# Side-chain swaps in a nanobody against a bacterial rhodanese domain-containing protein

The target, a rhodanese domain-containing protein: MGLKELFSPIPNISAADAKKYAEEHHEGDFVLLDVRQPMEYRHSHIPGAKLIPLPELFERVNELDLKKPVLVY

The starting nanobody, numbered sequentially rather than by an antibody scheme: QVKLEESGGGSVQTGGSLRLTCAASGRTFDISMMGWFRQAPGKEREFVSGIDRLGNILGYADSVKGRFTISRDNAKNTVDLQMNSLKPEDTAIYYCAAIVFPGVGKLVQPTLYWGQGTQVTVSS

Backbone model:
């Protein structure tokens, strides 16, 4: 448990850092990807974020615009 | 760059088994998720199963649940698909896929790699 709690299968940042980034940058320059569970998204999320829960991401990769950089939280 | 090579395809009769292996080479450290898609004649490519670099299974297509098992070997950089109780409907080209999330700063650029595919044919 201890060593794995800082470990993620993809590089992502905190929701707070993602919100700050989105406030400081133009919305059209990147995709804002929320990989949390649907309950977390429904409780609170950054406006404009696309939800793909992490376990579904590989199956649903075709929903991403792979031509744009992505901010993952 | 990542290169993927599938092996283990072939022909079997209904009820038989095959084990597919996808070997990754190149910048394999960056691979976040790997898995299998398949494309039957006249159909779109469909997700079969996936596994992430932590070993979490990313699901199975409903049509293969209970019959197919995905696993990985980190030391060999391989992902296997054990296919049991094969049916004619499983006949397809099976493609290995991998996704990496290379990044600079806070952003990433997701990149999807595909193998060349291996034919699986299940006869009646």
């Amino acid at each position: 448990m201890g060593l794995k709690e800082l470990f993620s299968p993809i590089p992502n940042i905190s929701a707070a850092d993602a919100k700050k980034y989105a406030e400081e940058h133009h919305e059209g320059d990147f995709v804002l990807l929320d990989v949390r569970q649907p309950m977390e998204y429904r409780h609170s999320h950054i406006p404009g974020a696309k939800l793909i829960p992490l376990p579904e991401l590989f199956e649903r990769v075709n929903e991403l615009d792979l031509k744009k950089p992505v901010l993952v939280y | 760059q990542v290169k993927l090579e599938e092996s283990g395809g072939g022909s079997v009769q209904t009820g038989g088994s095959l084990r597919l292996t996808c070997a990754a080479s190149g910048r394999t450290f960056d691979i976040s998720m790997m898995g299998w898609f398949r494309q039957a004649p006249g159909k779109e490519r469909e997700f079969v199963s996936g596994i992430d670099r932590l070993g979490n299974i990313l699901g199975y297509a409903d049509s293969v649940k209970g019959r197919f098992t995905i696993s990985r070997d980190n030391a060999k950089n391989t992902v296997d698909l054990q296919m049991n109780s094969l049916k004619p409907e499983d006949t397809a080209i099976y493609y290995c896929a991998a996704i990496v999330f290379p990044g600079v700063g806070k952003l990433v650029q997701p990149t999807l790699y595909w193998g060349q595919g291996t034919q699986v044919t299940v006869s009646s």

All structures and binding outcomes here came from computational prediction, and none was measured.

## CDR1, CDR2 and the target's Pro9 loop

After S32N+G35Q+L54I+A97Y, the binder was predicted to bind far more loosely, with no reliable pose. Its Gly35 and Ala97 had lain against target Phe58, so glutamine and tyrosine may have crowded that ring.

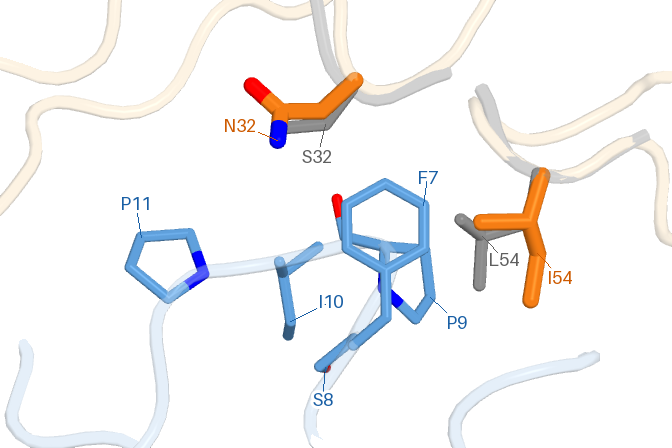
L54I and S32N laid onto the parent's pose near target Phe7 to Pro11, with old side chains gray, new ones orange and target residues blue. These views use one predicted model apiece and draw its polar contacts as dashes; only those that persist from model to model count as bonds in the text.

The predicted outcome of R53Y+A97F+P110I was a loss. The binder's Tyr53 lay along target Phe7 to Pro9 without arginine's hydrogen bonds to the backbone of Ser8 and Pro9. Its Phe97 reached target Val61, and Ile110 kept proline's contacts, but the pose shifted and Ser32 lost its bond to target Pro9. Extra packing apparently did not repay the lost bonds.

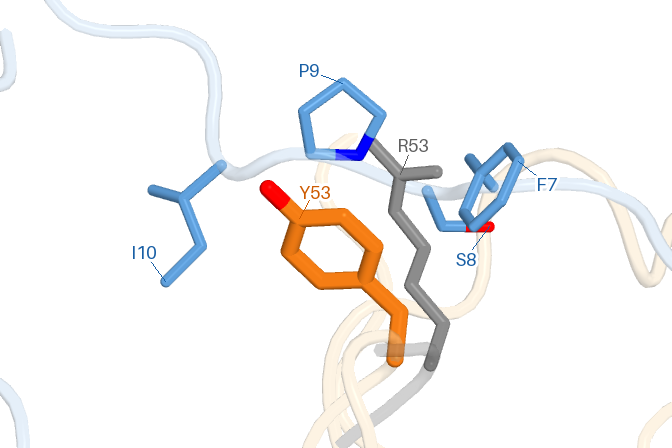
R53Y beside target Phe7 to Ile10.

With S32N+G50T+F101W+L107F, the binder was expected to bind much less avidly, and its placement became uncertain. In CDR3, Phe101 had covered target Ile10, Pro11 and Leu57, while Leu107 had fitted against target Tyr21 and Pro69 to Leu71. Enlarging both may have been too much.

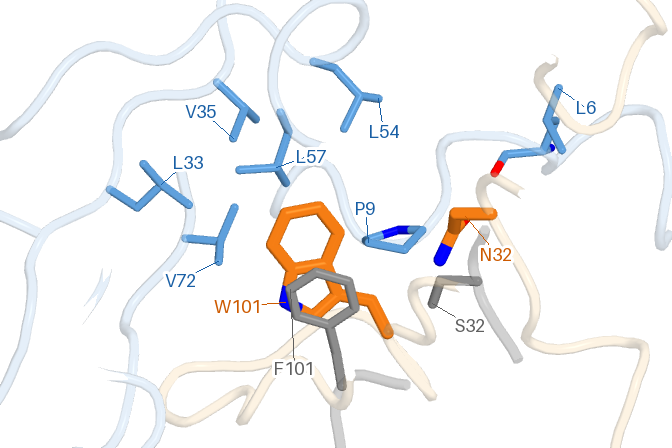
F101W and S32N with target Leu6, Pro9, Leu33, Leu57 and Val72.

After D52G+L54F+I99T, modelled binding was far weaker and no convincing complex formed. Glycine removed a binder side chain that had rested on target Pro9, and threonine put a hydroxyl where Ile99 had met target Phe58. Either could have been costly.

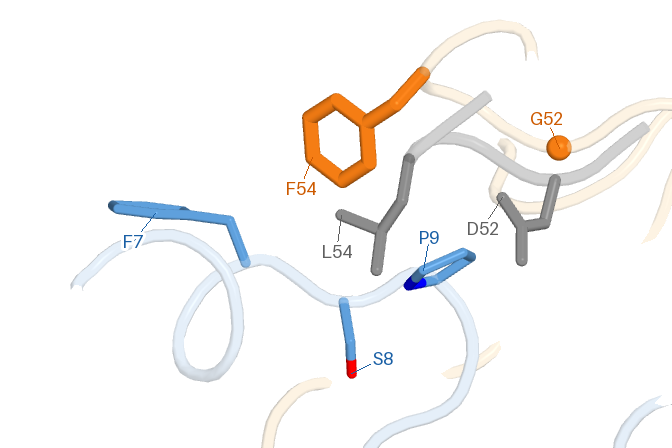
L54F and D52G near target Phe7, Ser8 and Pro9.

## CDR3 and the target's hydrophobic face

The computed outcome of P102R was an improvement, and this candidate became the parent sequence. Neither residue touched the target steadily, and the binder lost Phe101's contact with target Pro11 and Gln109's bond to the target's Lys68 backbone. The contacts did not explain the gain, though removing proline may have freed CDR3.

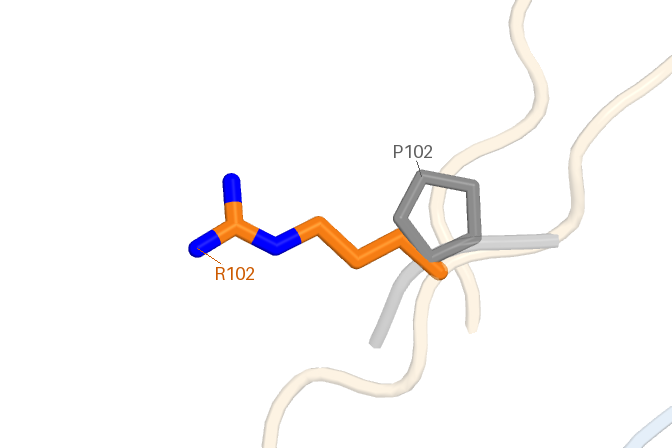
P102R, with no target residue close enough to draw.

With S32L+R53M+F101W+K106M, predicted avidity for the target fell steeply. The binder's Trp101 additionally reached target Leu33 and Val72, and Met106 reached target Ile13. However, Leu32 and Met53 gave up their predecessors' hydrogen bonds to the target backbone at Glu5, Ser8 and Pro9. Hydrophobic contact again seemed a poor substitute along this loop.

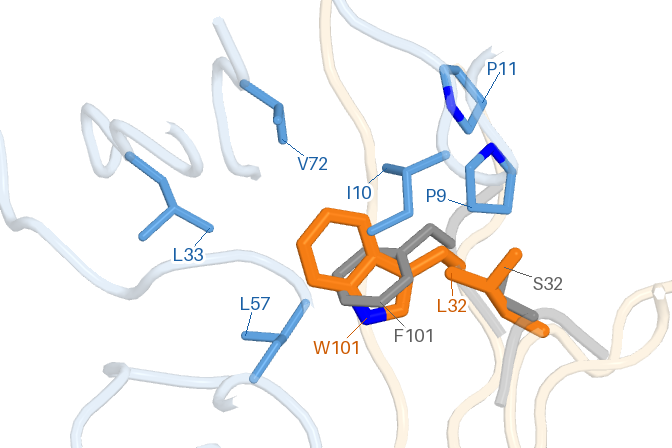
F101W and S32L among target Pro9 to Pro11, Leu33, Leu57 and Val72.

After G35D+L54Y+F101Y+V108G, the binder was predicted to bind far more loosely and found no settled position. Its Val108 had packed on target Pro11 and Val70 and formed a backbone-to-backbone hydrogen bond with Val70. Glycine could have loosened that pairing, while Asp35 brought a charge beside target Phe58.

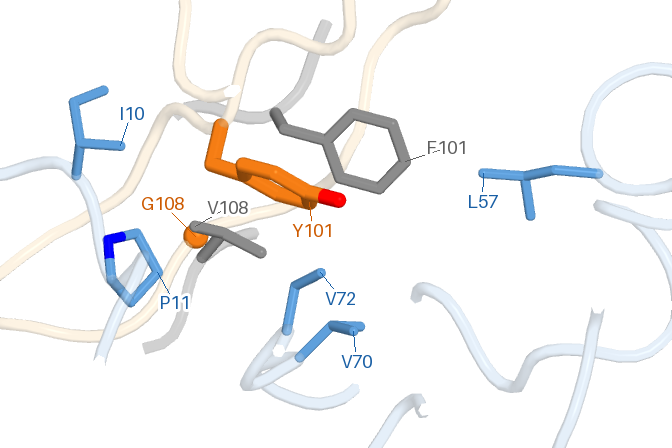
F101Y and V108G near target Ile10, Pro11, Leu57, Val70 and Val72.

The modelled outcome of G50S+L54I+L107I+L112F was a large loss, leaving no trustworthy pose. Isoleucine branches closer to the backbone than leucine, which may have spoiled the fit of binder residue 107 against target Tyr21 and Leu71. The other swaps could equally have contributed.

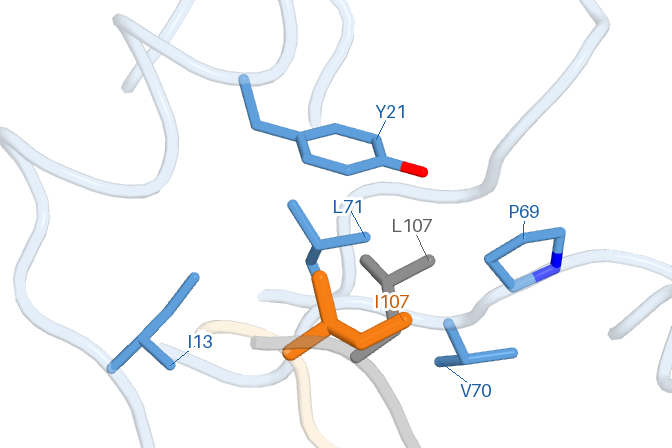
L107I with target Ile13, Tyr21 and Pro69 to Leu71.

With F101M, the binder was expected to bind less avidly. Methionine kept target Ile10 but lost Leu57, and the binder's Val108 stopped packing on target Val70, although its Ile99 gained target Val61. In this parent, the ring seemed to bridge Ile10 and Leu57 better than a flexible chain.

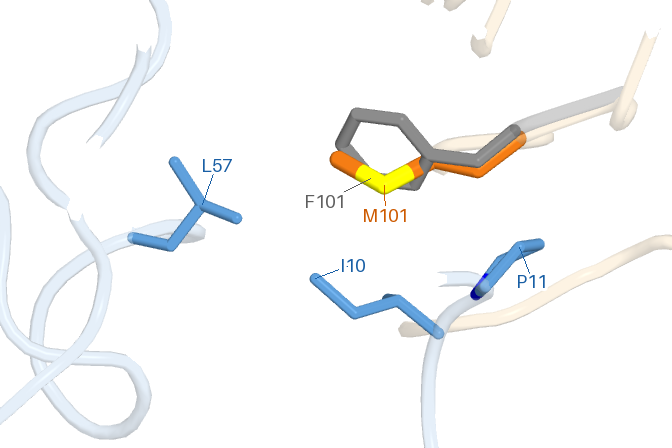
F101M beside target Ile10, Pro11 and Leu57.

After S32W+D52W+L107V+L112Q, predicted binding was much looser, with no dependable docking. Both tryptophans replaced small binder residues beside target Pro9 and may not have fitted. Valine also shortened the side chain that had reached target Tyr21.

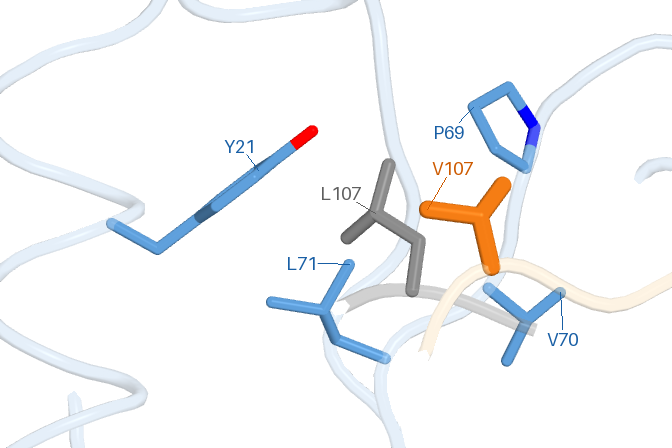
L107V near target Tyr21 and Pro69 to Leu71.

The computed outcome of M33K+R53N+F101M was a severe loss, and the pose was unresolved. The binder's Met33 had sat among target Ile10, Leu54, Leu57 and Phe58, where a lysine charge would be hard to bury. Asparagine also lacked Arg53's reach toward the target backbone.

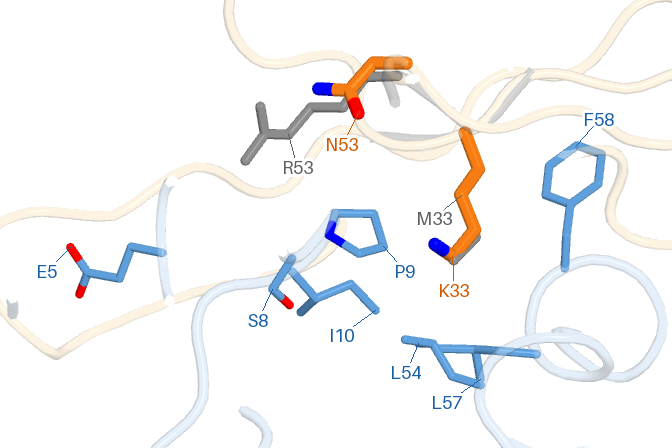
M33K and R53N laid onto the parent's pose near target Glu5, Pro9, Leu54, Leu57 and Phe58.

## CDR2 and CDR3 around target Phe7, Pro11 and Phe58

With G50S+L54E+A97G, the binder was predicted to bind less avidly. Its Ser50 packed on target Phe58, but its Phe47 lost that ring, and Gly97 only grazed it, as alanine had. Glu54 abandoned leucine's contacts with target Phe7 and Ser8, and neighbouring Arg53 lost part of its hold, suggesting that CDR2 had loosened.

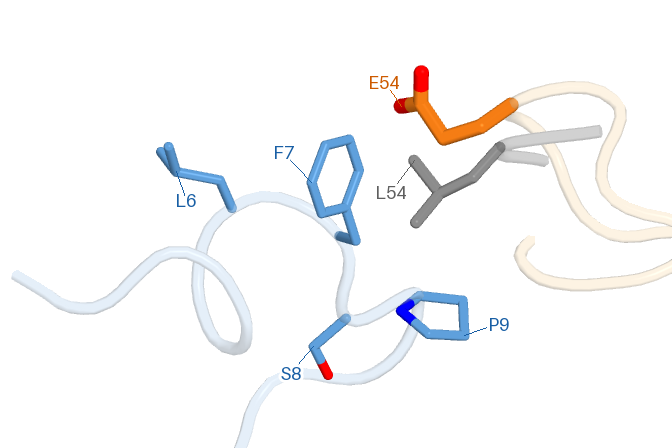
L54E beside target Leu6 to Pro9.

After S32W+R53L+L107W+V108Q, expected binding dropped sharply and no credible pose remained. The candidate removed the binder's hydrogen-bonding side chains at target Pro9 while putting bulk and polarity into the hydrophobic fit around target Val70. No single swap could be blamed.

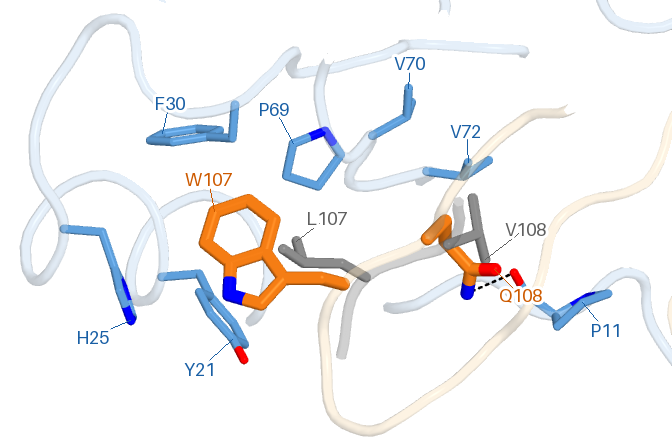
L107W and V108Q with target Pro11, Tyr21, Phe30, Pro69, Val70 and Val72.

The predicted outcome of L54N+I99L+F101M+G103N was an improvement, and all four swaps entered the parent sequence. The binder's Asn54 traded packing for a hydrogen bond to the target's Phe7 backbone. Its Leu99 extended from target Phe58 to Leu57 and Val61, and Asn103 met target Pro11, where glycine had made no steady contact. Met101 again lost target Leu57, but Leu99 now covered it, perhaps offsetting a swap that had been unfavorable alone.

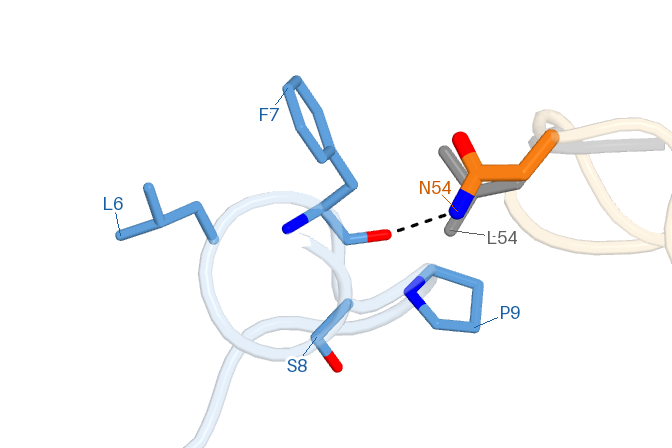
L54N beside target Leu6 to Pro9.

## The flanks at target Leu66 and Pro9

With L58Y+N103V+P110E, the binder was modelled as binding far less avidly, without a well-defined pose. Its Pro110 had rested on target Leu66 and Val70, an unpromising place for a carboxylate. Tyr58 also added bulk where the binder's leucine had met target Phe58.

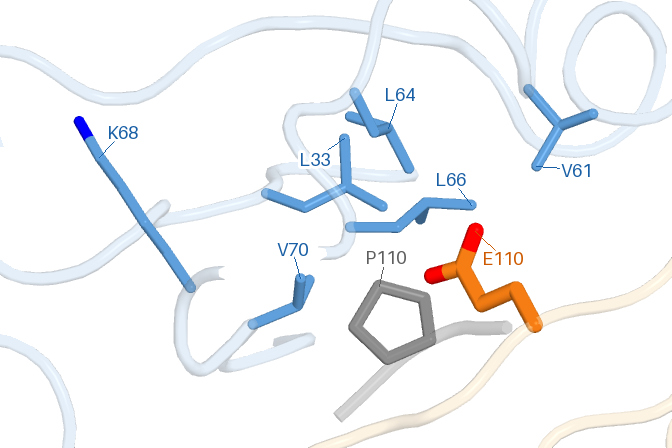
P110E near target Val61, Leu64, Leu66, Lys68 and Val70.

After S32F+G50L+R53F+L112I, predicted binding was far looser and the binder could not be placed reliably. Phe32 could not reproduce serine's side-chain bond to the target's Pro9 backbone, and Leu50 may have crowded target Phe58.

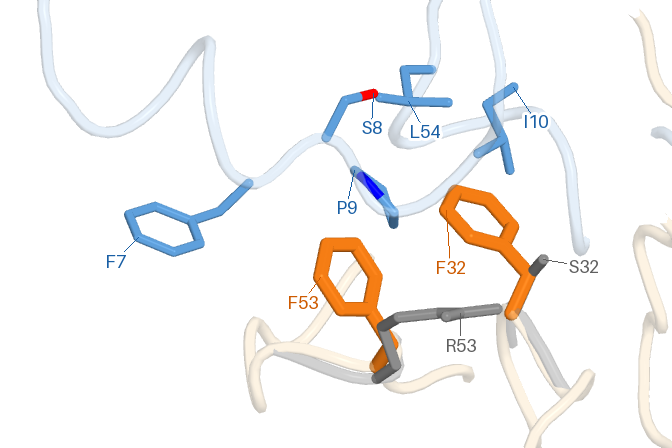
S32F and R53F laid onto the parent's pose near target Phe7 to Ile10 and Leu54.

The computed outcome of G35S+D52Y+Q109E+P110S was a large loss, with no persuasive binding mode. The binder's Gln109 had hydrogen-bonded to the target's Leu66 backbone, and glutamate lacks its amide donor. Ser110 also offered less hydrophobic surface to target Leu66 and Val70.

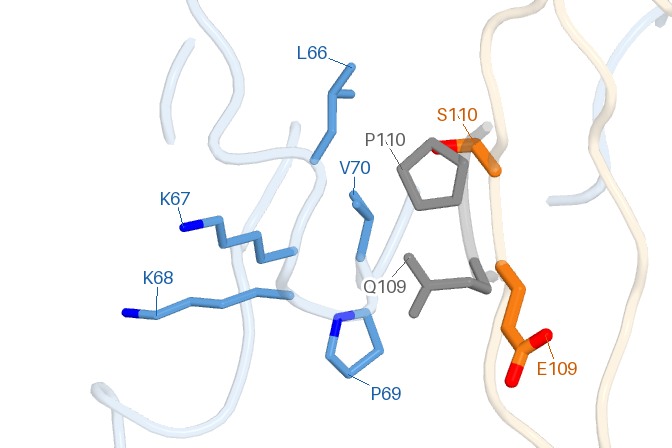
P110S and Q109E laid onto the parent's pose beside target Leu66 to Val70.

With S32N+N56R+P110M, the binder was predicted to bind more avidly, and the candidate became the parent sequence. Its Asn32 kept the bond to target Pro9 and added packing on Ile10. Met110 retained target Leu66 and Val70, while residue 56 still made no steady contact. The binder's Met101 gained target Pro11, although Asp52 and Arg53 stopped packing on target Pro9 and Leu99 left target Leu57. Credit could not be divided, but Asn32 was evidently tolerable here, despite appearing in earlier losses.

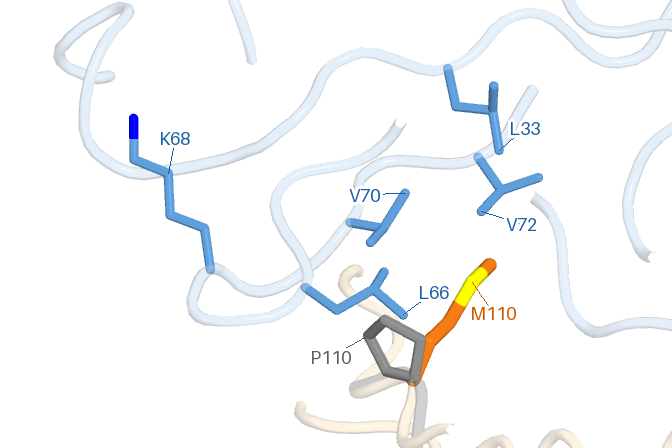
P110M among target Leu33, Leu66, Lys68, Val70 and Val72.

After N32D+G50S+D52E+L112T, modelled binding was much weaker. The binder's Asp32 lost the bond to target Pro9, plausibly because a carboxylate cannot donate to a backbone carbonyl, and Glu52 merely packed on that proline. Ser50 again met target Phe58 while the binder's Phe47 lost it, this time along with its Leu58. Thr112 kept leucine's contact with target Val61.

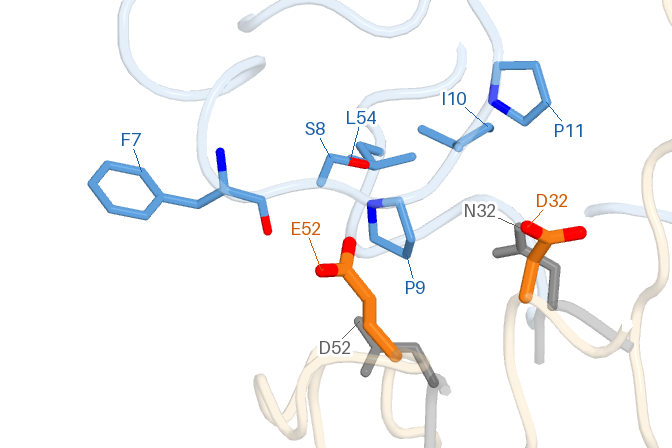
N32D and D52E near target Phe7 to Pro11 and Leu54.

## What the target wants from a binder

The best design carried S32N+L54N+N56R+I99L+F101M+P102R+G103N+P110M. It was predicted to bind far better than the start, with a confidently modelled interface.

Its sequence: QVKLEESGGGSVQTGGSLRLTCAASGRTFDINMMGWFRQAPGKEREFVSGIDRNGRILGYADSVKGRFTISRDNAKNTVDLQMNSLKPEDTAIYYCAALVMRNVGKLVQMTLYWGQGTQVTVSS

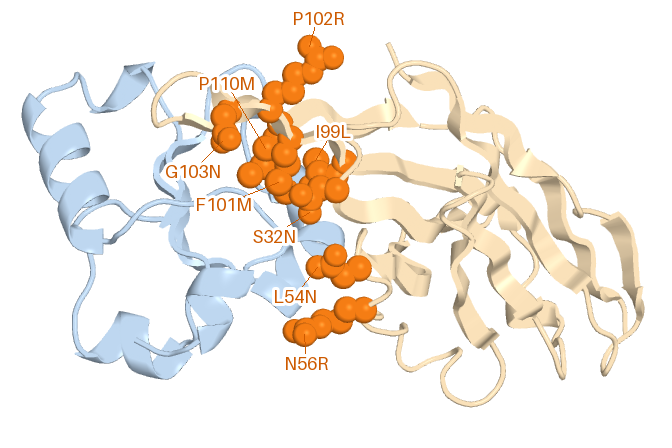
The final complex, with the target pale blue, the binder pale orange and side chains differing from the start as orange spheres.

The predictions favored a hydrophobic pocket for target Phe58, built from the binder's Met33, Phe37, Phe47, Leu58, Ala97 and Leu99, with glycines left at 35 and 50. They also favored a largely nonpolar CDR3. Leu107 lay against target Tyr21, Phe30 and Pro69 to Leu71, and Val108 paired with the target's Val70 backbone. Met110 covered target Leu66 and Val70, and Leu99 and Leu112 covered target Val61.

At the target's Pro9 backbone, the predictions favored a small, neutral hydrogen-bond donor at binder position 32, with Met101 and Asn103 packing on target Pro11 nearby. Arginine at binder position 102 helped without a steady contact.

The things to avoid were crowding target Phe58, putting charge against the hydrophobic face, replacing the binder's polar residues near target Pro9 with bulky hydrophobes, and altering its Leu107 or Val108. These warnings came from candidates with several swaps at once, so each remains an inference.